Researcher: The target is an ArsR family transcriptional regulator from Micrococcales: MDESFDGAKIYRVLANDTRREILELLREPLKHFDNDKYLGYGLAIEGGICVQDIQRSLNISQSVASTYLKSMQDAGLLLSYRAGRWTYYRRDEKGIGAFSDWVRKTL

The starting nanobody, numbered sequentially along its chain, is: EVQLVESGGGLVQPGGSLTLSCAASGFTSRILLMAWYRQAPGKKRELVAFIFDDGTKAYMDSVKGRFTISRDNAKNSVYLQMNSLRAEDTAVYYCAAYGQGAPGDSWGQGTLVTVSS

Predicted starting complex, target first:
Amino acid sequence: MDESFDGAKIYRVLANDTRREILELLREPLKHFDNDKYLGYGLAIEGGICVQDIQRSLNISQSVASTYLKSMQDAGLLLSYRAGRWTYYRRDEKGIGAFSDWVRKTL
Amino acid sequence: EVQLVESGGGLVQPGGSLTLSCAASGFTSRILLMAWYRQAPGKKRELVAFIFDDGTKAYMDSVKGRFTISRDNAKNSVYLQMNSLRAEDTAVYYCAAYGQGAPGDSWGQGTLVTVSS
Repeated sequence: MDESFDGAKIYRVLANDTRREILELLREPLKHFDNDKYLGYGLAIEGGICVQDIQRSLNISQSVASTYLKSMQDAGLLLSYRAGRWTYYRRDEKGIGAFSDWVRKTL
Repeated sequence: EVQLVESGGGLVQPGGSLTLSCAASGFTSRILLMAWYRQAPGKKRELVAFIFDDGTKAYMDSVKGRFTISRDNAKNSVYLQMNSLRAEDTAVYYCAAYGQGAPGDSWGQGTLVTVSS
């Protein structure tokens, strides 16, 4: 087990319904978000969804969305990058898979 | 200072091939995403392909099956192998790189690809 990996931390982060919904939204971004909008920005939707679109999809404040996305990134569930004024988030499938393995082995 | 240097452009006949290269330097954080864009005369810059540091990649439909993106994380370099080139692929090709959590996007000066008989 990687010393930086902390399954209990991830479990606590995912106890929140909205944070789980974020992972579900980001599983299939083409089904939930406008690809033509992202192409217009010169981005591929597979590379990530901006905070504003996540916020709007879940009808939550920007500060809540930003706090949740940051905590999920810090826990190893999301990756992010900046393009222009916006931060884009996508699933870290390596971190999510590690958590899935941890659950099978310890719970 | 962040720098991106493209190379490998040139004049090629339809059906031909070229390999574009881009080397990135000056990043203080891990480069998460590298991408190729192109801009034809009188048109807006468009995404061609992108690749993440874990190898996740995607292509625009118009180049899928003809272009291959790859990267060398140790050299902070990205490559675009362009095969079966067509006249509509004529453009200045730009490299872009995005650091994990770092502010802003970064662009090179571009390399010209001309496809004509």

Modeller: Every structure and binding effect here is inferred by computation, and none is measured.

Researcher: What does Y98F do in the binder's CDR3?

Modeller: It ranks about level with the starting design, which remains the incumbent. Either ring rests against target Y81 and A83, so the hydroxyl seems dispensable. Binder F50 loses contact with target G47, at no evident cost.

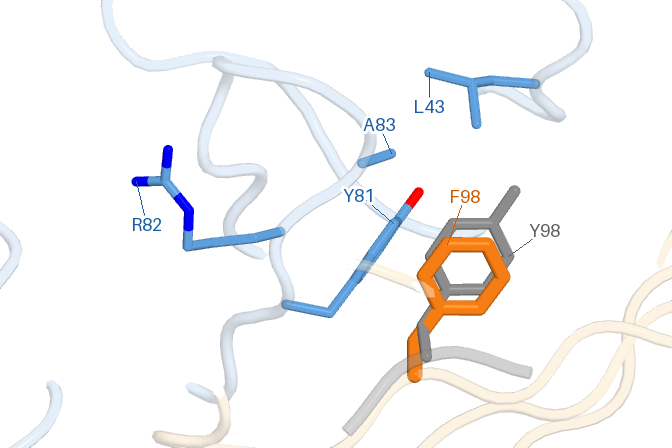
Y98F beside target Y81, R82 and A83, with the old side chain gray, the new one orange and target residues blue. In every panel, a dashed line is a polar contact in that particular model; the description keeps to bonds found in a majority of the models.

Researcher: And L33M, in CDR1?

Modeller: The ranking hardly moves, so leucine stays. Both hydrophobic side chains lie against target Y81, and the more flexible methionine finds no new partner.

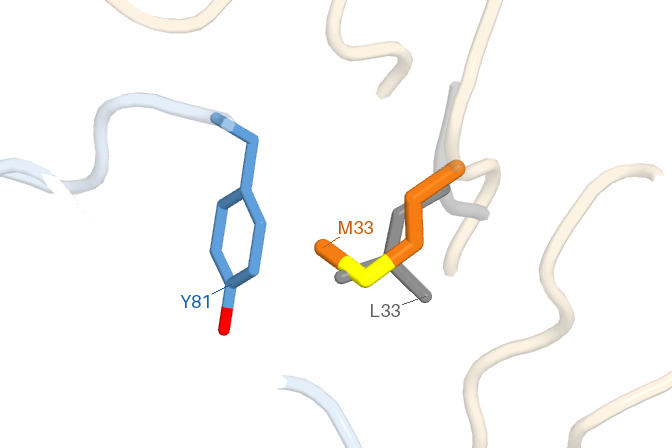
L33M next to target Y81.

Researcher: How does F50H fare in CDR2?

Modeller: It ranks lower. Phenylalanine covers target A44, E46 and G47, whereas the histidine variant cannot be placed reliably. Small alanine and glycine residues leave backbone accessible, which may suit a nonpolar ring better than a smaller, polar one.

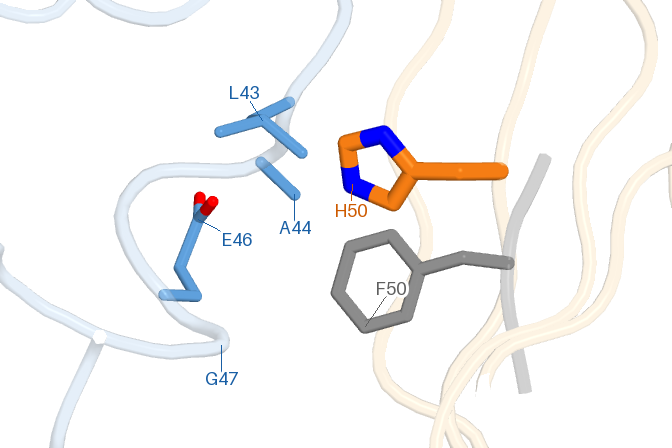
F50H with target L43, A44, E46 and G47.

Researcher: What about R30K in CDR1?

Modeller: That substitution ranks lower too. Arginine only grazes target L79, and lysine keeps the charge, yet the variant has no dependable pose. The contacts don't explain this.

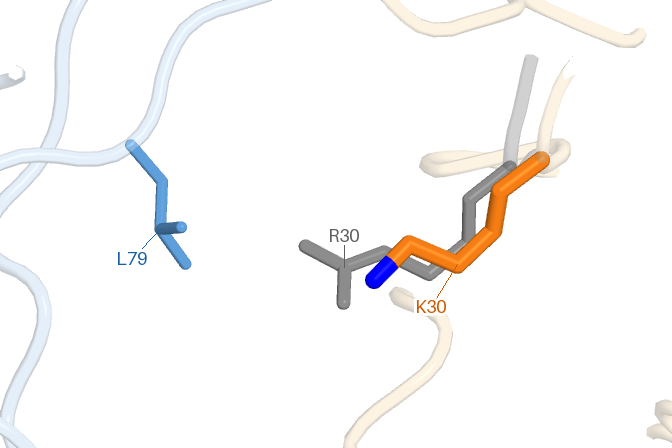
R30K near target L79.

Researcher: What comes of A58Y/G104E?

Modeller: The pair ranks higher and becomes the incumbent. In CDR2, alanine scarcely reaches target E46, while tyrosine lies against both A44 and E46. In CDR3, position 104 just brushes target R82 before and after. The added aromatic packing is a plausible cause, though neither substitution is tested alone.

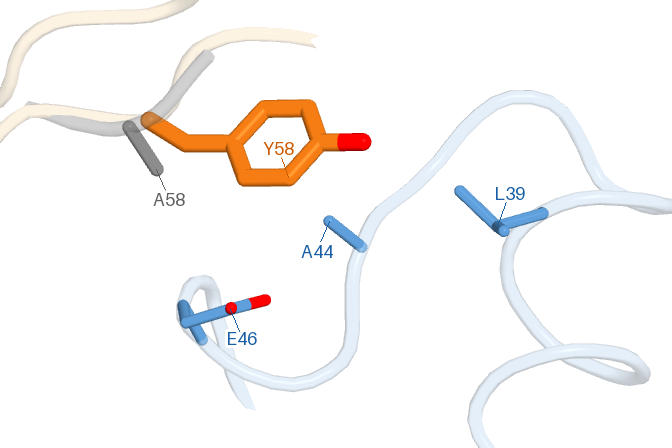
A58Y with target L39, A44 and E46.

Researcher: How about L32D/F52S?

Modeller: This variant ranks far lower, with no reliable placement. In the incumbent, CDR1's L32 sits against target L79 and Y81, and CDR2's F52 against target G47 and R90. Aspartate brings charge to a hydrophobic patch and serine removes a broad ring, so either could be responsible.

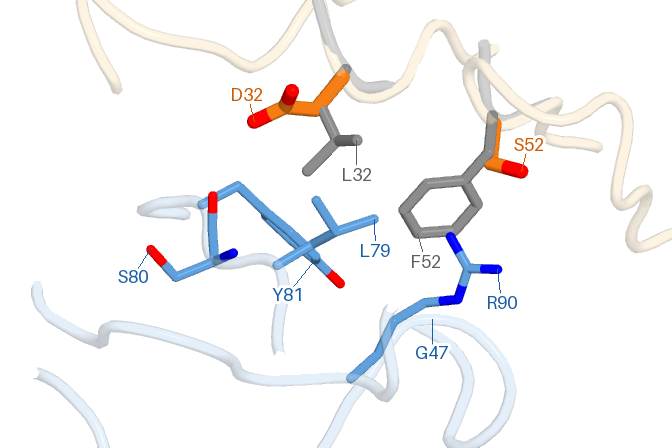
L32D/F52S laid onto the incumbent's pose, with target G47, L79, Y81 and R90.

Researcher: What happens with Y98F/Q100T/G101T, all in CDR3?

Modeller: Together they rank lower. The ring at 98 keeps target Y81 and A83, but Q100's packing on target L79 and G101's backbone hydrogen bond with target S80 disappear, and both threonines merely skim target R82. Binder G99 gains a backbone hydrogen bond with R82, while binder L32 and F50 lose target L79 and E46, respectively. Branched threonines may shift the loop unfavorably.

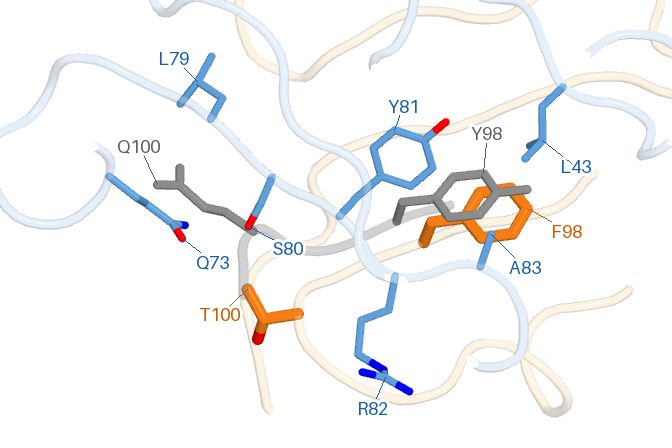
Y98F and Q100T with target L79, S80, Y81, R82 and A83.

Researcher: And L33I/Y98F?

Modeller: It roughly ties with the incumbent and isn't kept. Isoleucine meets target Y81 as leucine does, and phenylalanine retains target Y81 and A83. Similar side chains appear to be doing the same jobs.

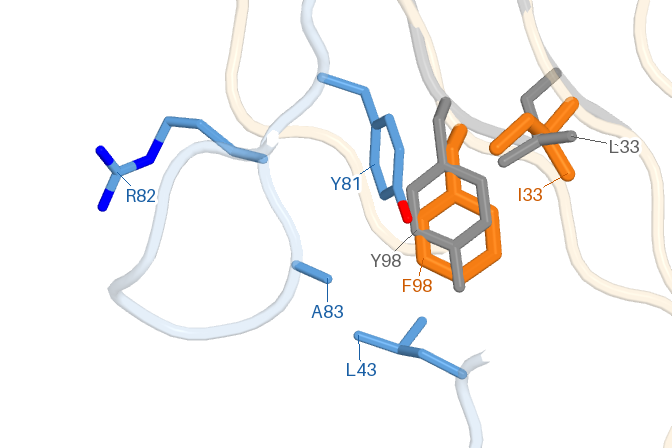
L33I/Y98F around target Y81, R82 and A83.

Researcher: What does L33M do on the present incumbent?

Modeller: Here it ranks higher and is carried forward. Target Y81 is the partner before and after. Methionine may fit that ring better with A58Y/G104E present, but the contacts don't show why the background matters.

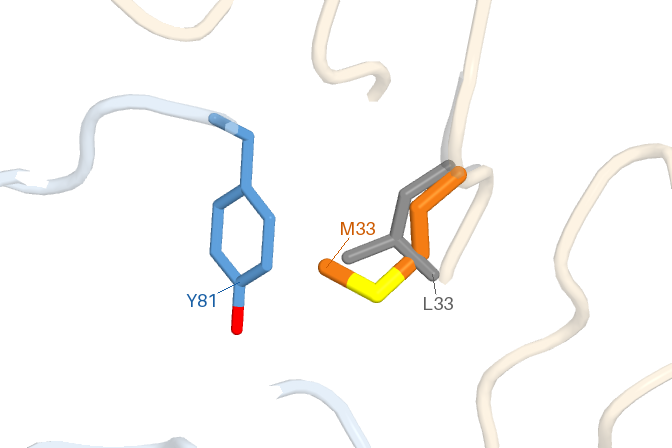
L33M beside target Y81.

Researcher: Where does Y58T/G101I/D105E land?

Modeller: It ranks far lower and yields no trustworthy pose. Threonine lacks the ring that Y58 lays on target A44 and E46. Binder G101 and D105 only brush target S80 and R82, respectively, though replacing glycine with isoleucine could restrict CDR3's shape. These effects can't be separated.

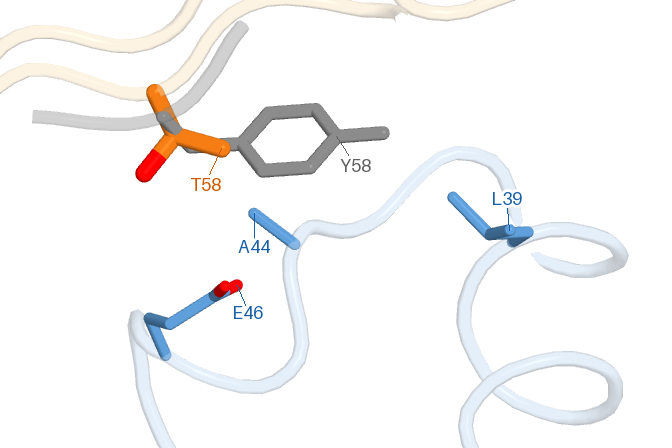
Y58T with target L39, A44 and E46.

Researcher: And Y98F alone, now that the binder has M33?

Modeller: This time it ranks higher, giving a new incumbent. Tyrosine in this background packs against target Y81 only, while phenylalanine also reaches A83. A wholly nonpolar ring may settle better there, although its earlier ties suggest that the benefit depends on the surrounding sequence.

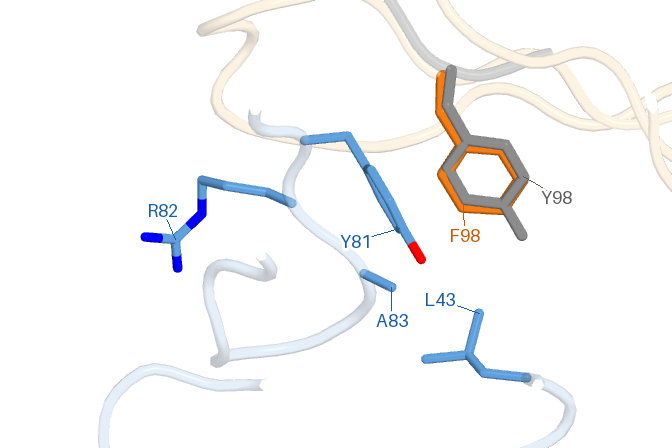
Y98F among target L43, Y81, R82 and A83.

Researcher: What is the result of Y58N/F98S/D105S?

Modeller: The variant ranks far lower, and its position on the target is uncertain. Small polar residues replace two rings, Y58 on target A44 and E46, and F98 on target Y81 and A83. D105S also removes a negative charge at the fringe of target R82. Lost aromatic packing is a likely cause, but no single substitution can be blamed.

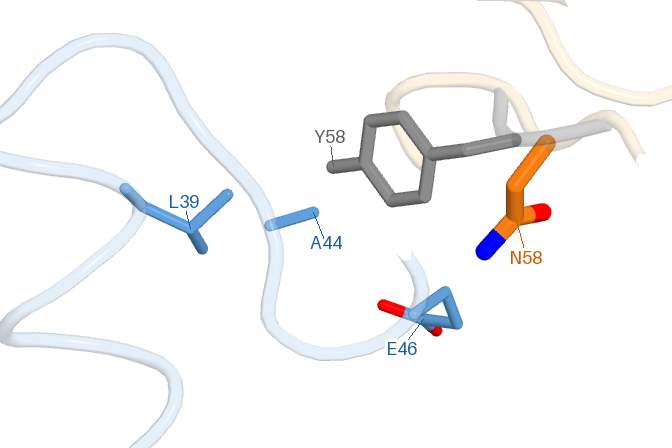
Y58N laid onto the incumbent's pose, with target L39, A44 and E46.

Researcher: How does T56K do in CDR2?

Modeller: It ranks lower than the incumbent. Threonine both touches and hydrogen-bonds to target R90. Lysine lies along target E46 and R90 without that bond. Losing the bond and putting a positive charge near arginine may outweigh the added contact in this background.

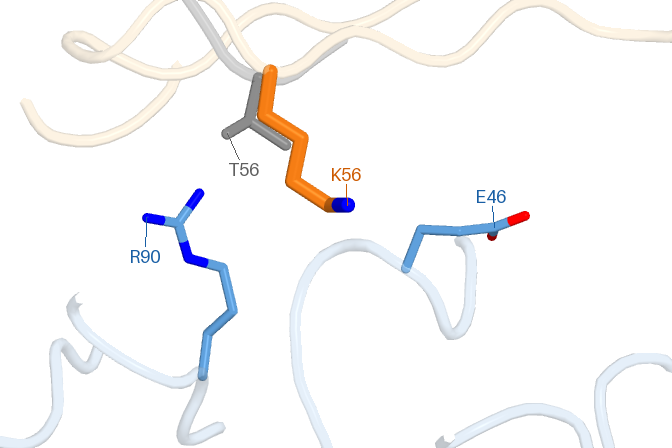
T56K with target E46 and R90.

Researcher: What about Q100R in CDR3?

Modeller: Arginine ranks lower, so glutamine stays. Light contacts with target Q73, L79 and S80 give way to firmer packing on Q73 alone. Binder G99 gains a backbone hydrogen bond with target R82, and binder F50 loses target A44. That mixed exchange doesn't clearly explain the drop.

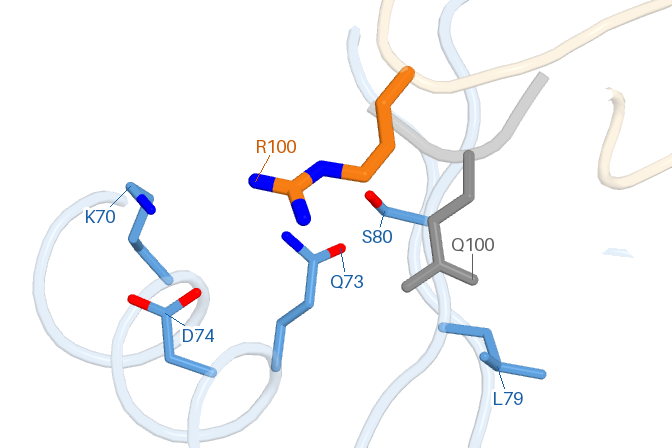
Q100R near target Q73, L79 and S80.

Researcher: And T56K/A102D/P103G?

Modeller: The combination ranks higher, and all three substitutions are kept. K56 again trades the hydrogen bond to target R90 for contact with E46, and binder F50 again loses target A44. In CDR3, A102 grazes target R82, while D102 grazes R82 and T87. G103 only skims R82, losing P103's backbone hydrogen bond, but binder G101 gains a backbone-to-backbone bond with that residue.

Since T56K alone ranks lower, the CDR3 pair seems to make the difference. Glycine may let the loop resettle, and aspartate may complement the arginine's charge.

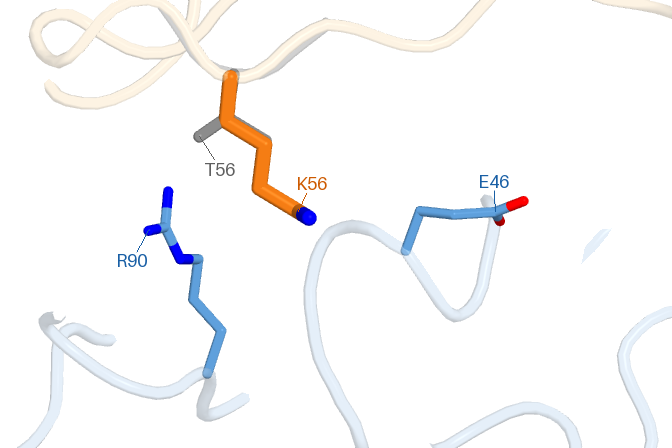
T56K alongside target E46 and R90.

Researcher: What does Y58F do?

Modeller: It ranks far lower, despite removing only a hydroxyl. The ring keeps target E46 but loses A44, which binder F50 picks up, and binder K56 comes away from target E46 and R90. No hydrogen bond from that hydroxyl to the target is predicted, so it may instead help position this part of CDR2.

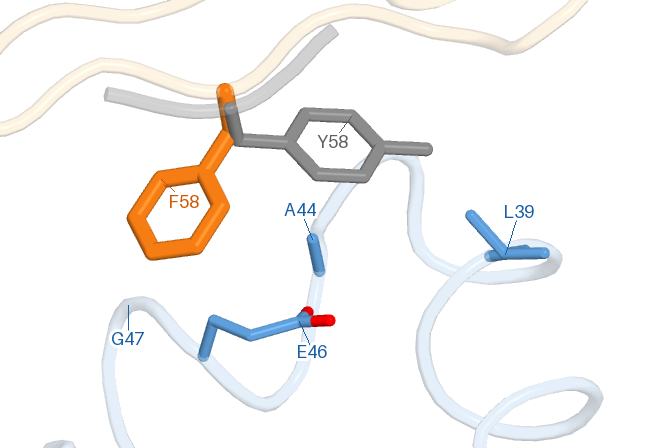
Y58F with target L39, A44, E46 and G47.

Researcher: How does G99L fare in CDR3?

Modeller: Leucine ranks higher and joins the incumbent. Like glycine, it makes only glancing contact with target S80 and Y81, now with R82 as well. Meanwhile, binder Q100 gains a hydrogen bond to the backbone of target S80, suggesting a benefit through loop shape more than direct packing.

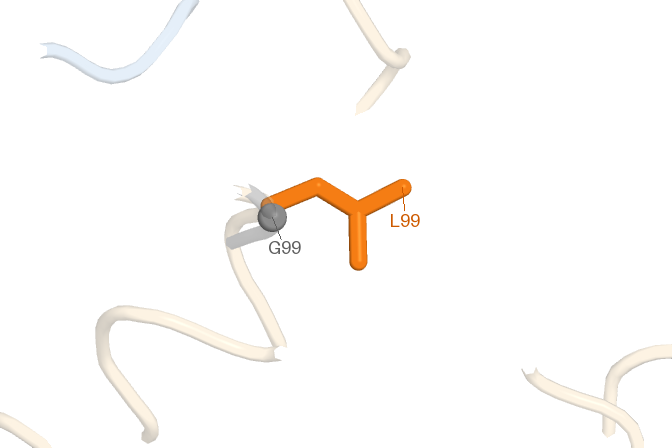
G99L, with no target residue close enough to be drawn.

Researcher: Which design is best overall?

Modeller: The one carrying L33M/T56K/A58Y/Y98F/G99L/A102D/P103G/G104E. It ranks far higher than the start, and its interface is predicted with confidence. Its sequence is: EVQLVESGGGLVQPGGSLTLSCAASGFTSRILMMAWYRQAPGKKRELVAFIFDDGKKYYMDSVKGRFTISRDNAKNSVYLQMNSLRAEDTAVYYCAAFLQGDGEDSWGQGTLVTVSS

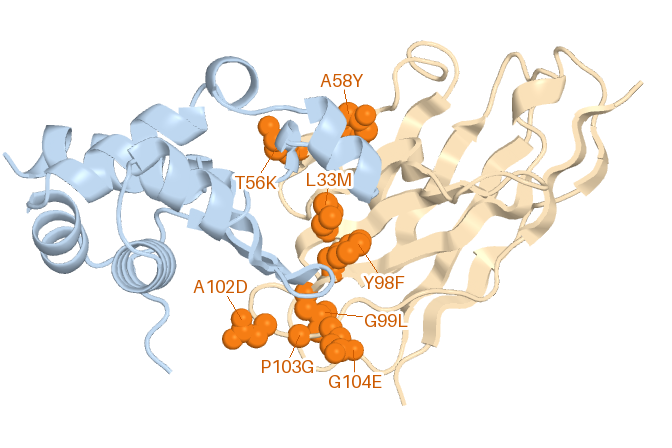
The whole final complex, with the target pale blue, the binder pale orange and side chains that differ from the start as orange spheres.

Researcher: What does this target want from a binder?

Modeller: The predictions favor hydrophobic side chains along the target strand bearing L79, Y81 and A83. Binder L32, M33 and F98 converge on Y81, although the advantages of methionine and phenylalanine appear only after other substitutions.

They also favor aromatic CDR2 residues over target A44, E46 and G47: phenylalanine at 50 and 52, and specifically tyrosine at 58. Target R90 is met by binder F52 and K56 and forms a salt bridge with binder D54. Framework Y37 hydrogen-bonds to the backbone of target G42, and framework L47 covers target G42 and L43, but binder positions 37, 47 and 54 are never varied.

In CDR3, the favored loop hydrogen-bonds to the backbone of target S80 and R82 through Q100 and G101, with leucine at 99 possibly supporting its shape.

The predictions argue against F50H, Y58F, R30K and Q100R, and against T56K without its CDR3 partners. On the less direct evidence of combined substitutions, they also discourage a negative charge at binder position 32, small polar residues at 52, 58 or 98, and branched side chains at 101.